The target was an ADP-ribosylglycohydrolase family protein from bacteria.

Target sequence: MRSNAQAKRSQVCCALYCLWARGLLNAQSLDVAWQHAVNTLRAYYGESSDYSAELEFYIRPDDKPIGQGSGYVVDSMRSARMVLQRETSYETVIKAAIALGHDTDTTACIAGGIAGIYYGLDAIPISWMQALRGKEMVEPLINQLL

Starting minibinder sequence: SKEKEFLEELIEIAKELKEAVKEFYKRALEKSDDPEERRAVRRFAAGIIRFLSQLESSLEEMLEES

Predicted structure:
């Protein structure tokens, strides 16, 4: 059973995830990308909408990200952010996310998608990243980001 | 409408994310020789792609209702 409030909460979580990942695709740090995603939604939803209420009272994106690895979407987002902040490599993020739940856990999928983007950029040499702006010849690794 | 335009932008981002994730995990598999690690990475890649496809479908459903 899904209430109207649950549908709106899900939409806000979807929007946060997309905007967060887009910031990472644009080479922002994890925290900068998150803050930009939150600020975009705050500007878009305004102060009095039901979507603003979901963002500010249920999702609470400014809280320290602590989660239990449950199947609840807000907890899964918090859990993913928690392991991403604690760990410093693709492998350790994935292992930590698995340790919180099962192999098909939503947390592991969220964390794995973000870690793939974030640590994939770290694998690219810094000189290549500086040359990446504008027209782009990168075919083998992140060439499909464009 | 503004809502329709926003949802269309999110859908485009979701499609872009799916392509980026596919390419990243293709590269991760190429870097690993350990069969157990490769199997785990493949399972997570499939799960992540399914998650992103569900995300895209949810956004498309919201667009239809807007």
């Amino acid at each position: 059973m899904r209430s109207n409030a649950q549908a709106k909460r899900s939409q806000v979580c979807c929007a946060l995830y997309c905007l967060w990942a887009r910031g990472l695709l644009n080479a922002q740090s994890l925290d900068v990308a998150w803050q930009h995603a939150v600020n975009t939604l705050r500007a878009y939803y305004g102060e009095s909408s039901d979507y603003s209420a979901e963002l500010e009272f249920y999702i609470r994106p400014d809280d320290k990200p602590i989660g239990q690895g449950s199947g609840y979407v807000v907890d899964s987002m918090r859990s993913a952010r928690m392991v991403l902040q604690r760990e410093t490599s693709y492998e350790t993020v994935i292992k930590a996310a698995i340790a919180l739940g099962h192999d098909t856990d939503t947390t592991a999928c969220i964390a794995g998608g973000i870690a793939g983007i974030y640590y994939g950029l770290d694998a690219i040499p810094i000189s290549w990243m500086q040359a990446l702006r504008g027209k782009e010849m990168v075919e083998p690794l992140i060439n499909q980001l464009l | 409408s503004k809502e329709k335009e926003f949802l269309e932008e999110l859908i485009e981002i979701a499609k872009e994310l799916k392509e980026a994730v596919k390419e990243f995990y293709k590269r991760a598999l190429e870097k690993s020789d350990d069969p157990e690690e490769r199997r785990a990475v493949r399972r997570f890649a499939a799960g992540i792609i399914r998650f992103l496809s569900q995300l895209e479908s949810s956004l498309e459903e919201m667009l239809e209702e807007s």

All structures and effects described here are a model's predictions, unverified by measurement.

## Step 1: K2R

The first mutation, K2R, was predicted to destabilize binding and was dropped. In the binder's first helix, lysine and arginine alike only grazed target Y44. However, the binder shifted, its F24 losing contact with target Y90 and G120, and its L52 with target Y17. These distant losses may explain the cost of a swap that preserved charge.

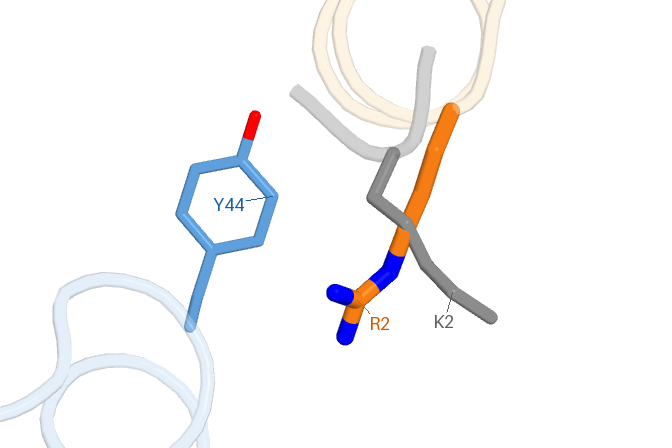
K2R near target Y44, with the old binder laid onto the new pose, the old side chain gray, the new one orange and the target blue. Here and below, any dashes link polar atoms that lie close in one sampled model; the text counts only contacts that most of the models share.

## Step 2: L17A

Consider L17A. Relative to the parent sequence, it raised predicted affinity and was carried forward. Leucine in helix 1 had rested against target Y17, A21 and L25, whereas alanine only brushed A21, L25 and I117. Meanwhile, binder V21 gained contact with target G113, so removing leucine may have let the helix settle more comfortably.

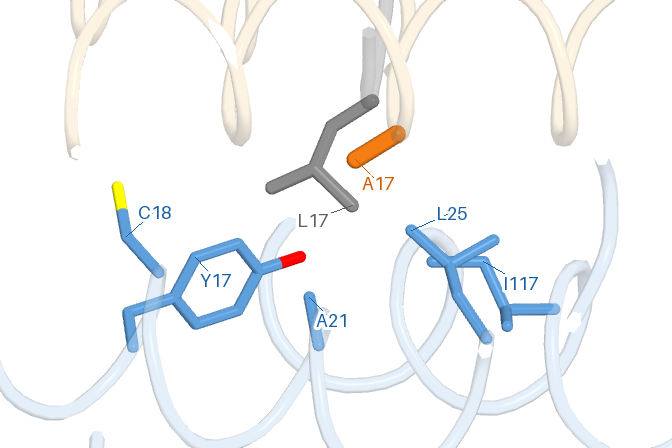
L17A among target Y17, C18, A21, L25 and I117.

## Step 3: L10V

When L10V was applied, binding was predicted to weaken sharply, and the parent sequence stood. Leucine in helix 1 had nestled against target A15 and L19; with valine, the binder could not be placed reliably. The shorter side chain may have failed to reach this hydrophobic patch.

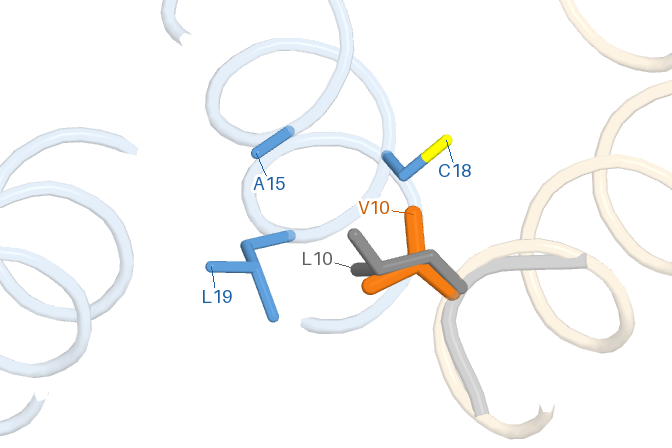
L10V laid onto the earlier design's pose, beside target A15, C18 and L19.

## Step 4: I48V

The mutation I48V was computed to stabilize binding and joined L17A in the parent sequence. Valine in helix 2 kept isoleucine's contacts with target C109 and G112, although binder L52 lost its contact with target Y17. The contacts did not explain the gain, but a smaller side chain may have fitted this surface more easily.

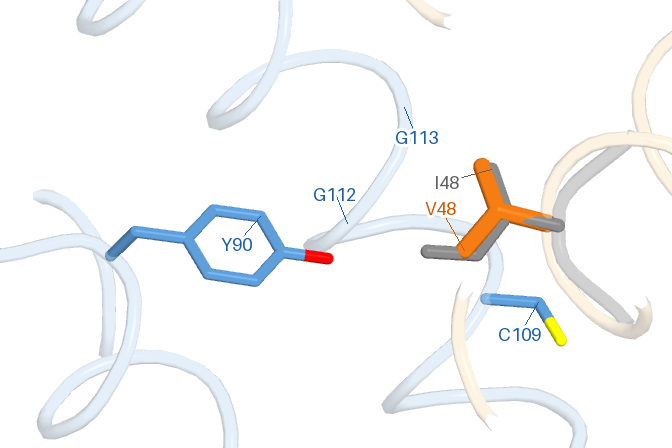
I48V with target Y90, C109, G112 and G113.

## Step 5: A17G

Next came A17G, which lowered predicted affinity relative to the parent sequence and was discarded. Alanine had lightly touched target A21, L25 and I117, and glycine no longer reached A21. Glycine also makes a helix more flexible, so alanine's methyl group probably helped both fit and shape.

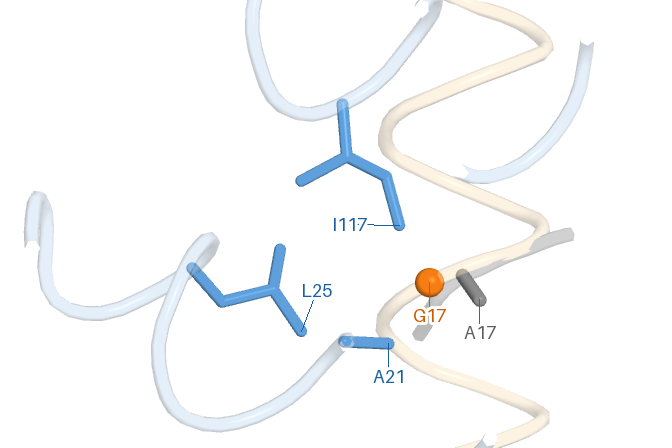
A17G facing target A21, L25 and I117.

## Step 6: F24S

With F24S, the hold on the target was expected to weaken greatly, so phenylalanine stayed. Its ring had extended from helix 1 across target Y90, G116, Y119 and G120. Serine merely skimmed the glycines, and the binder moved. Glycines leave room for a broad ring to lie against a helix, a space that small, polar serine presumably could not fill.

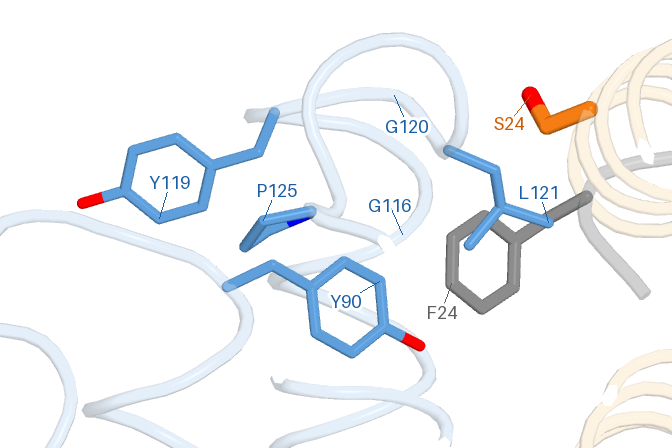
F24S with target Y90, G116, Y119 and G120.

## Step 7: L10K

The predicted verdict on L10K was strongly destabilizing for binding, and it was rejected. In the parent sequence, leucine lay against target A15, C18 and L19, while the lysine variant yielded no dependable placement. Lysine had the length that valine lacked, but burying its charge in this nonpolar patch was probably costly.

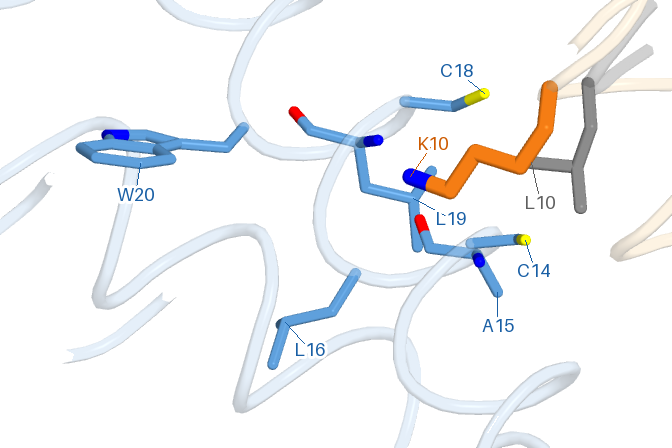
L10K laid onto the earlier design's pose, near target A15, C18 and L19.

## Step 8: R27S

Take R27S: modelled affinity fell below that of the parent sequence, which was retained. Arginine, late in helix 1, had made glancing contact with target L121, and serine made no lasting contact. So faint a contact offered little explanation; losing positive charge or helix stability may have mattered more.

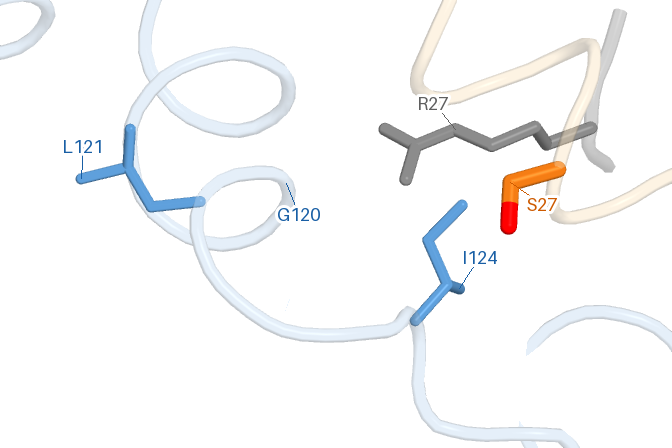
R27S near target G120, L121 and I124.

## Step 9: R27K

When R27K was applied, predicted binding persisted about unchanged, and arginine was kept. Lysine, like serine, gave up the light touch on target L121, so that contact appeared dispensable. Together, these variants suggested that a long, positively charged, helix-friendly residue was what counted here.

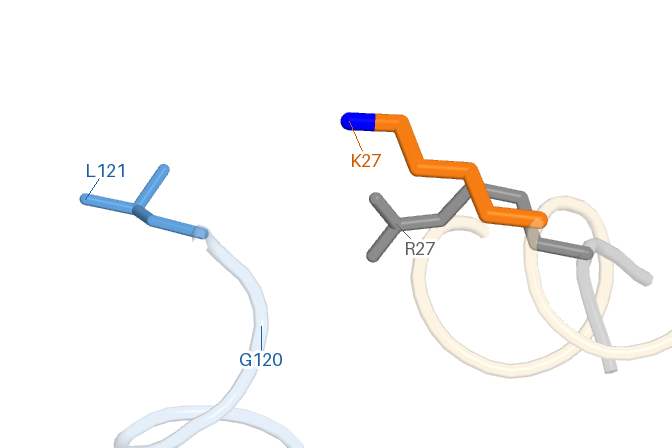
R27K beside target G120 and L121.

## Step 10: L10D

The L10D mutation was modelled as severely destabilizing for binding and was set aside. Aspartate still met target A15 and C18 but lost L19, and the salt bridge between binder E9 and target R22 disappeared. Alongside valine and lysine, it suggested that position 10 needed both reach and hydrophobic character.

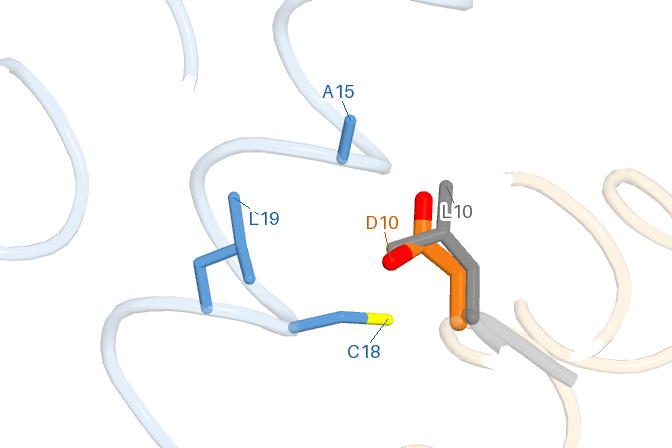
L10D against target A15, C18 and L19.

## Step 11: V48L

Consider V48L. Predicted affinity dropped far below that of the parent sequence, so valine remained. Firm contact with target C109 and G112 gave way to marginal contact with C109, G112 and G113. The binder shifted, separating its V21 from target G113, its Y25 from target Y90 and its F44 from target I94. Leucine branches farther from the backbone than valine or isoleucine, and may have wedged the surfaces apart.

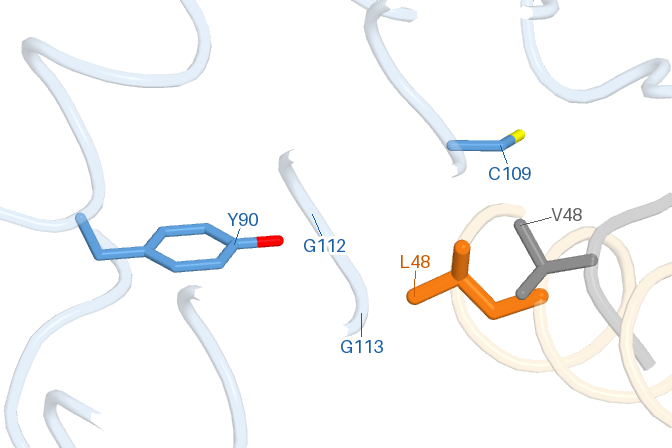
V48L among target Y90, C109, G112 and G113.

## Step 12: Y25L

Once Y25L was introduced, binding was expected to weaken markedly, and the mutation was not kept. Tyrosine in helix 1 had both leaned on target Y90 and hydrogen-bonded to it, while leucine found no stable partner on the target. That loss may have contributed in this parent sequence, but one substitution could not separate the value of tyrosine from a penalty specific to leucine.

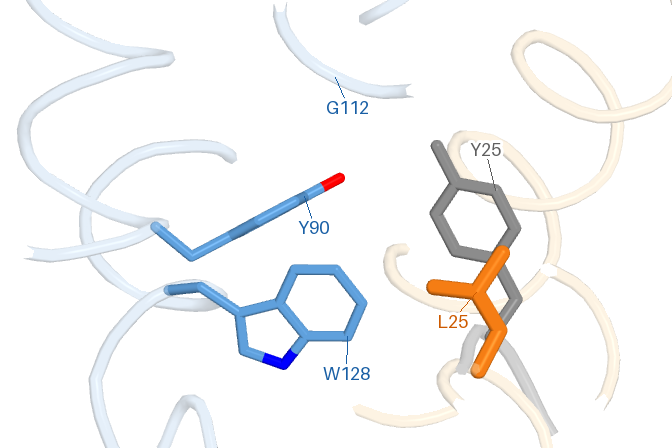
Y25L with target Y90, G112 and W128.

## Step 13: V21N

The computed verdict on V21N was stabilizing for binding, and it entered the parent sequence alongside L17A+I48V. Asparagine in helix 1 preserved valine's contact with target G113 and added a hydrogen bond to that residue's backbone. Glycine leaves its backbone accessible, so a short amide side chain probably suited this spot.

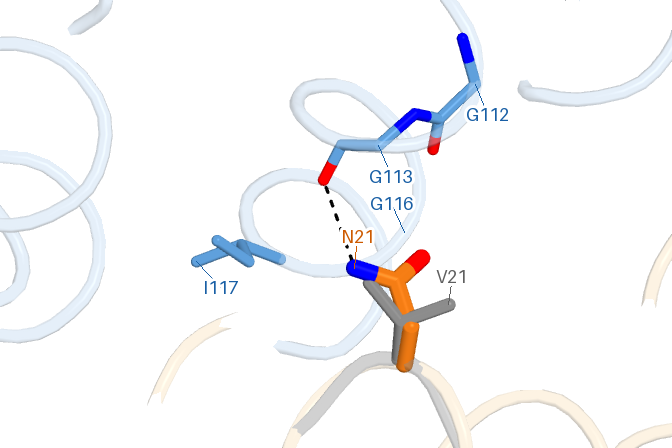
V21N facing target G112, G113, G116 and I117.

## Step 14: F6L

Next, F6L neither raised nor lowered predicted affinity appreciably, and the parent sequence stood. Phenylalanine, early in helix 1, had contacted target L41 and Y44; leucine kept only Y44. The binder shifted: the backbone of its K2 and E3 hydrogen-bonded to target Y44, E3 also bonded to target Q11, and binder M62 left target C14. Gains and losses may have cancelled.

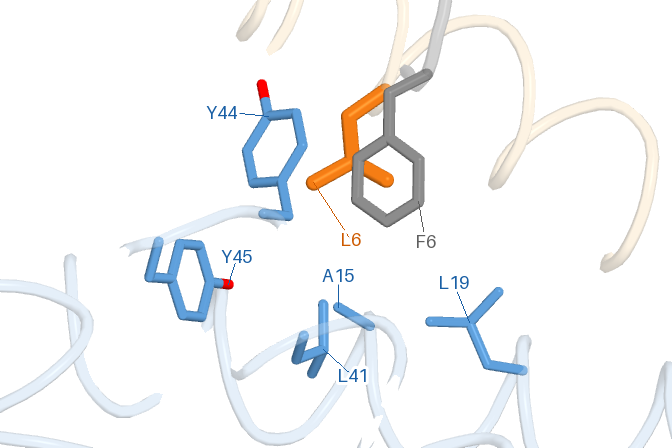
F6L near target A15, L19, L41, Y44 and Y45.

## Step 15: Y25T

When Y25T was applied, binding was predicted to remain much the same, and tyrosine stayed. Threonine lost the hydrogen bond and packing with target Y90, and binder V48 lost contact with target C109. Leucine had also lost Y90, so these contacts could not explain its much poorer result. Threonine's smaller, polar side chain, or the N21 now in the binder, may have made the difference.

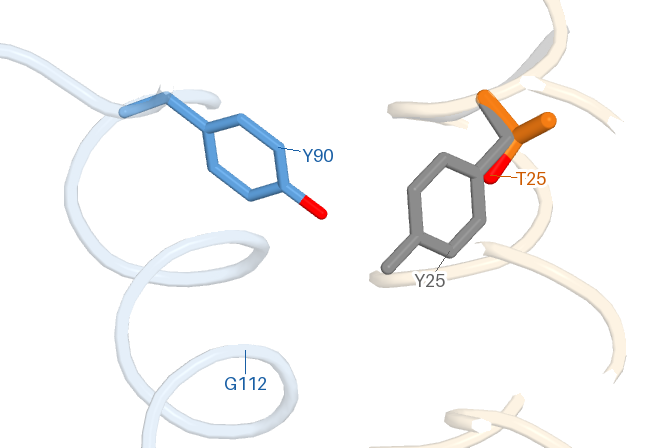
Y25T beside target Y90 and G112.

## Step 16: E56Q

The mutation E56Q was computed to be neutral for binding and was not adopted. Neither glutamate nor glutamine at this helix 2 position engaged the target consistently, which probably explained why removing the negative charge mattered little.

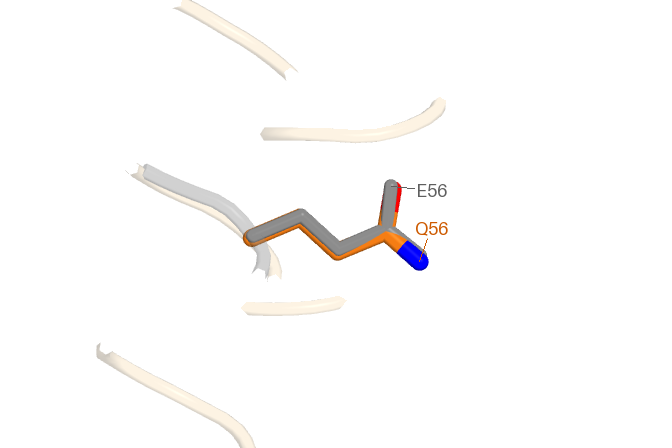
E56Q, with no target residue close enough to be drawn.

## Step 17: L59F

Take L59F: predicted affinity stayed about level with the parent sequence, which was kept. Leucine in helix 2 had only grazed target C14 and C18, whereas phenylalanine pressed against C14, A15 and C18. Yet the binder moved, parting its L10 from target C18, its F44 from target Y90 and its M62 from target C14. The larger ring seemed to gain contact at other residues' expense.

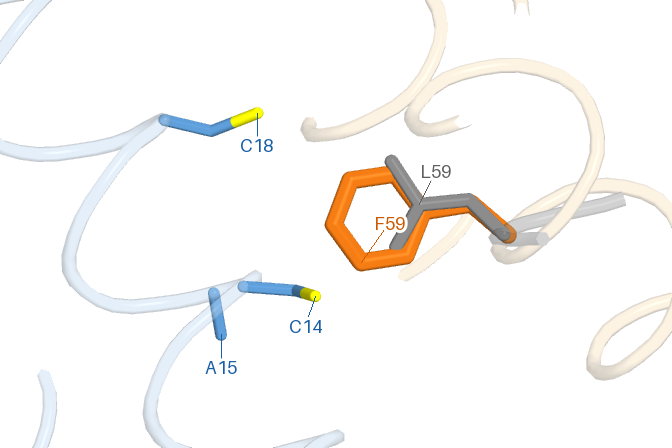
L59F against target C14, A15 and C18.

## Step 18: M62Y

With M62Y, the hold on the target was expected to persist essentially unchanged, so methionine remained. Near the end of helix 2, either side chain rested on target Q11 and C14. The site apparently had room for an aromatic ring without rewarding it.

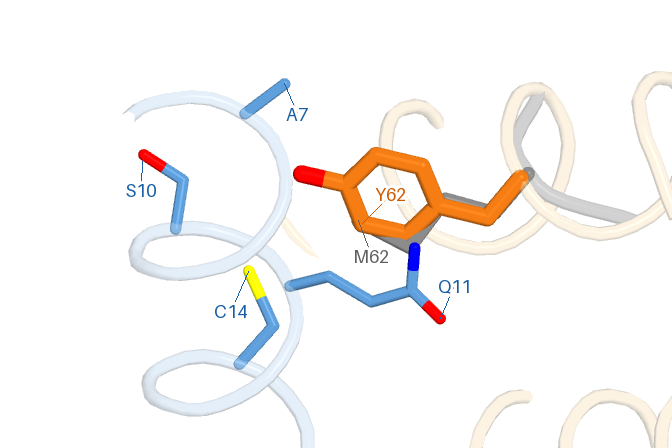
M62Y with target A7, S10, Q11 and C14.

## Step 19: A17I

The A17I mutation was predicted to be neutral for binding and was not carried forward. Isoleucine replaced alanine's light contacts with fuller ones on target Y17, C18, A21 and I117. The binder shifted and its L7 gained target Q11, but its L10 lost target C18, its M62 lost target C14, and its R27 lost a hydrogen bond to the backbone of target G120. Bulk was thus tolerated here, suggesting that leucine's earlier disadvantage depended on its shape or the surrounding sequence.

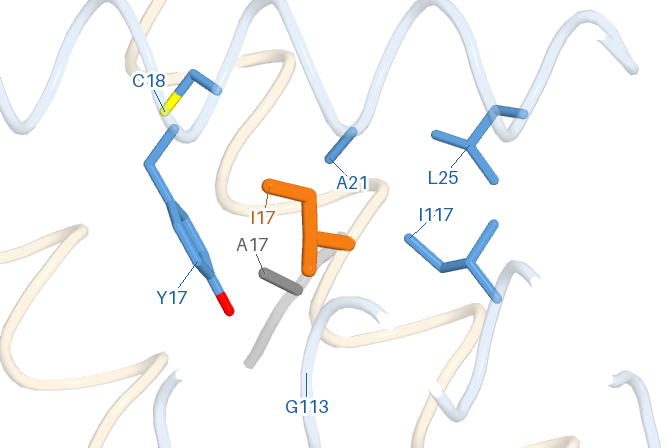
A17I among target Y17, C18, A21, L25, G113 and I117.

## What the target wants from a binder

The best design carried L17A+V21N+I48V. It was predicted to bind far better than the starting sequence, with a confidently modelled interface.

Final sequence: SKEKEFLEELIEIAKEAKEANKEFYKRALEKSDDPEERRAVRRFAAGVIRFLSQLESSLEEMLEES

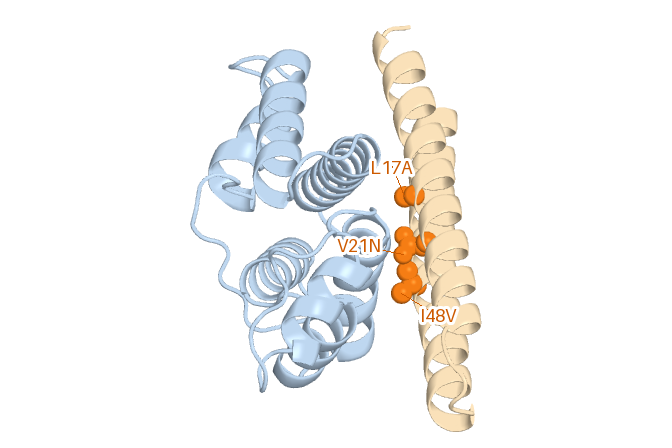
The final complex, with the target pale blue, the binder pale orange and the side chains that differ from the start as orange spheres.

The predictions favored hydrophobic anchors on binder helix 1: leucine at position 10 against target A15, C18 and L19, and phenylalanine at 24 across target Y90, G116, Y119 and G120. Nearby they favored compact residues: valine at binder position 48 against target C109 and G112, and asparagine at 21 bonding to the backbone of target G113. Alanine sufficed at binder position 17, and arginine or lysine suited 27.

Binder F44, F51 and L55 supplied further hydrophobic contact from helix 2, while binder I13 met target C18 and R22, and binder E9 paired with that arginine, although none of these was mutated. Binder positions 6, 56, 59 and 62 each accepted a substitution without predicted benefit.

The predictions argued against shortening or charging binder position 10, and against glycine at 17, serine at 24 or 27, leucine at 25 or 48, and arginine at 2. Overall, they favored intact anchors, a close fit and a well-placed hydrogen bond over added bulk.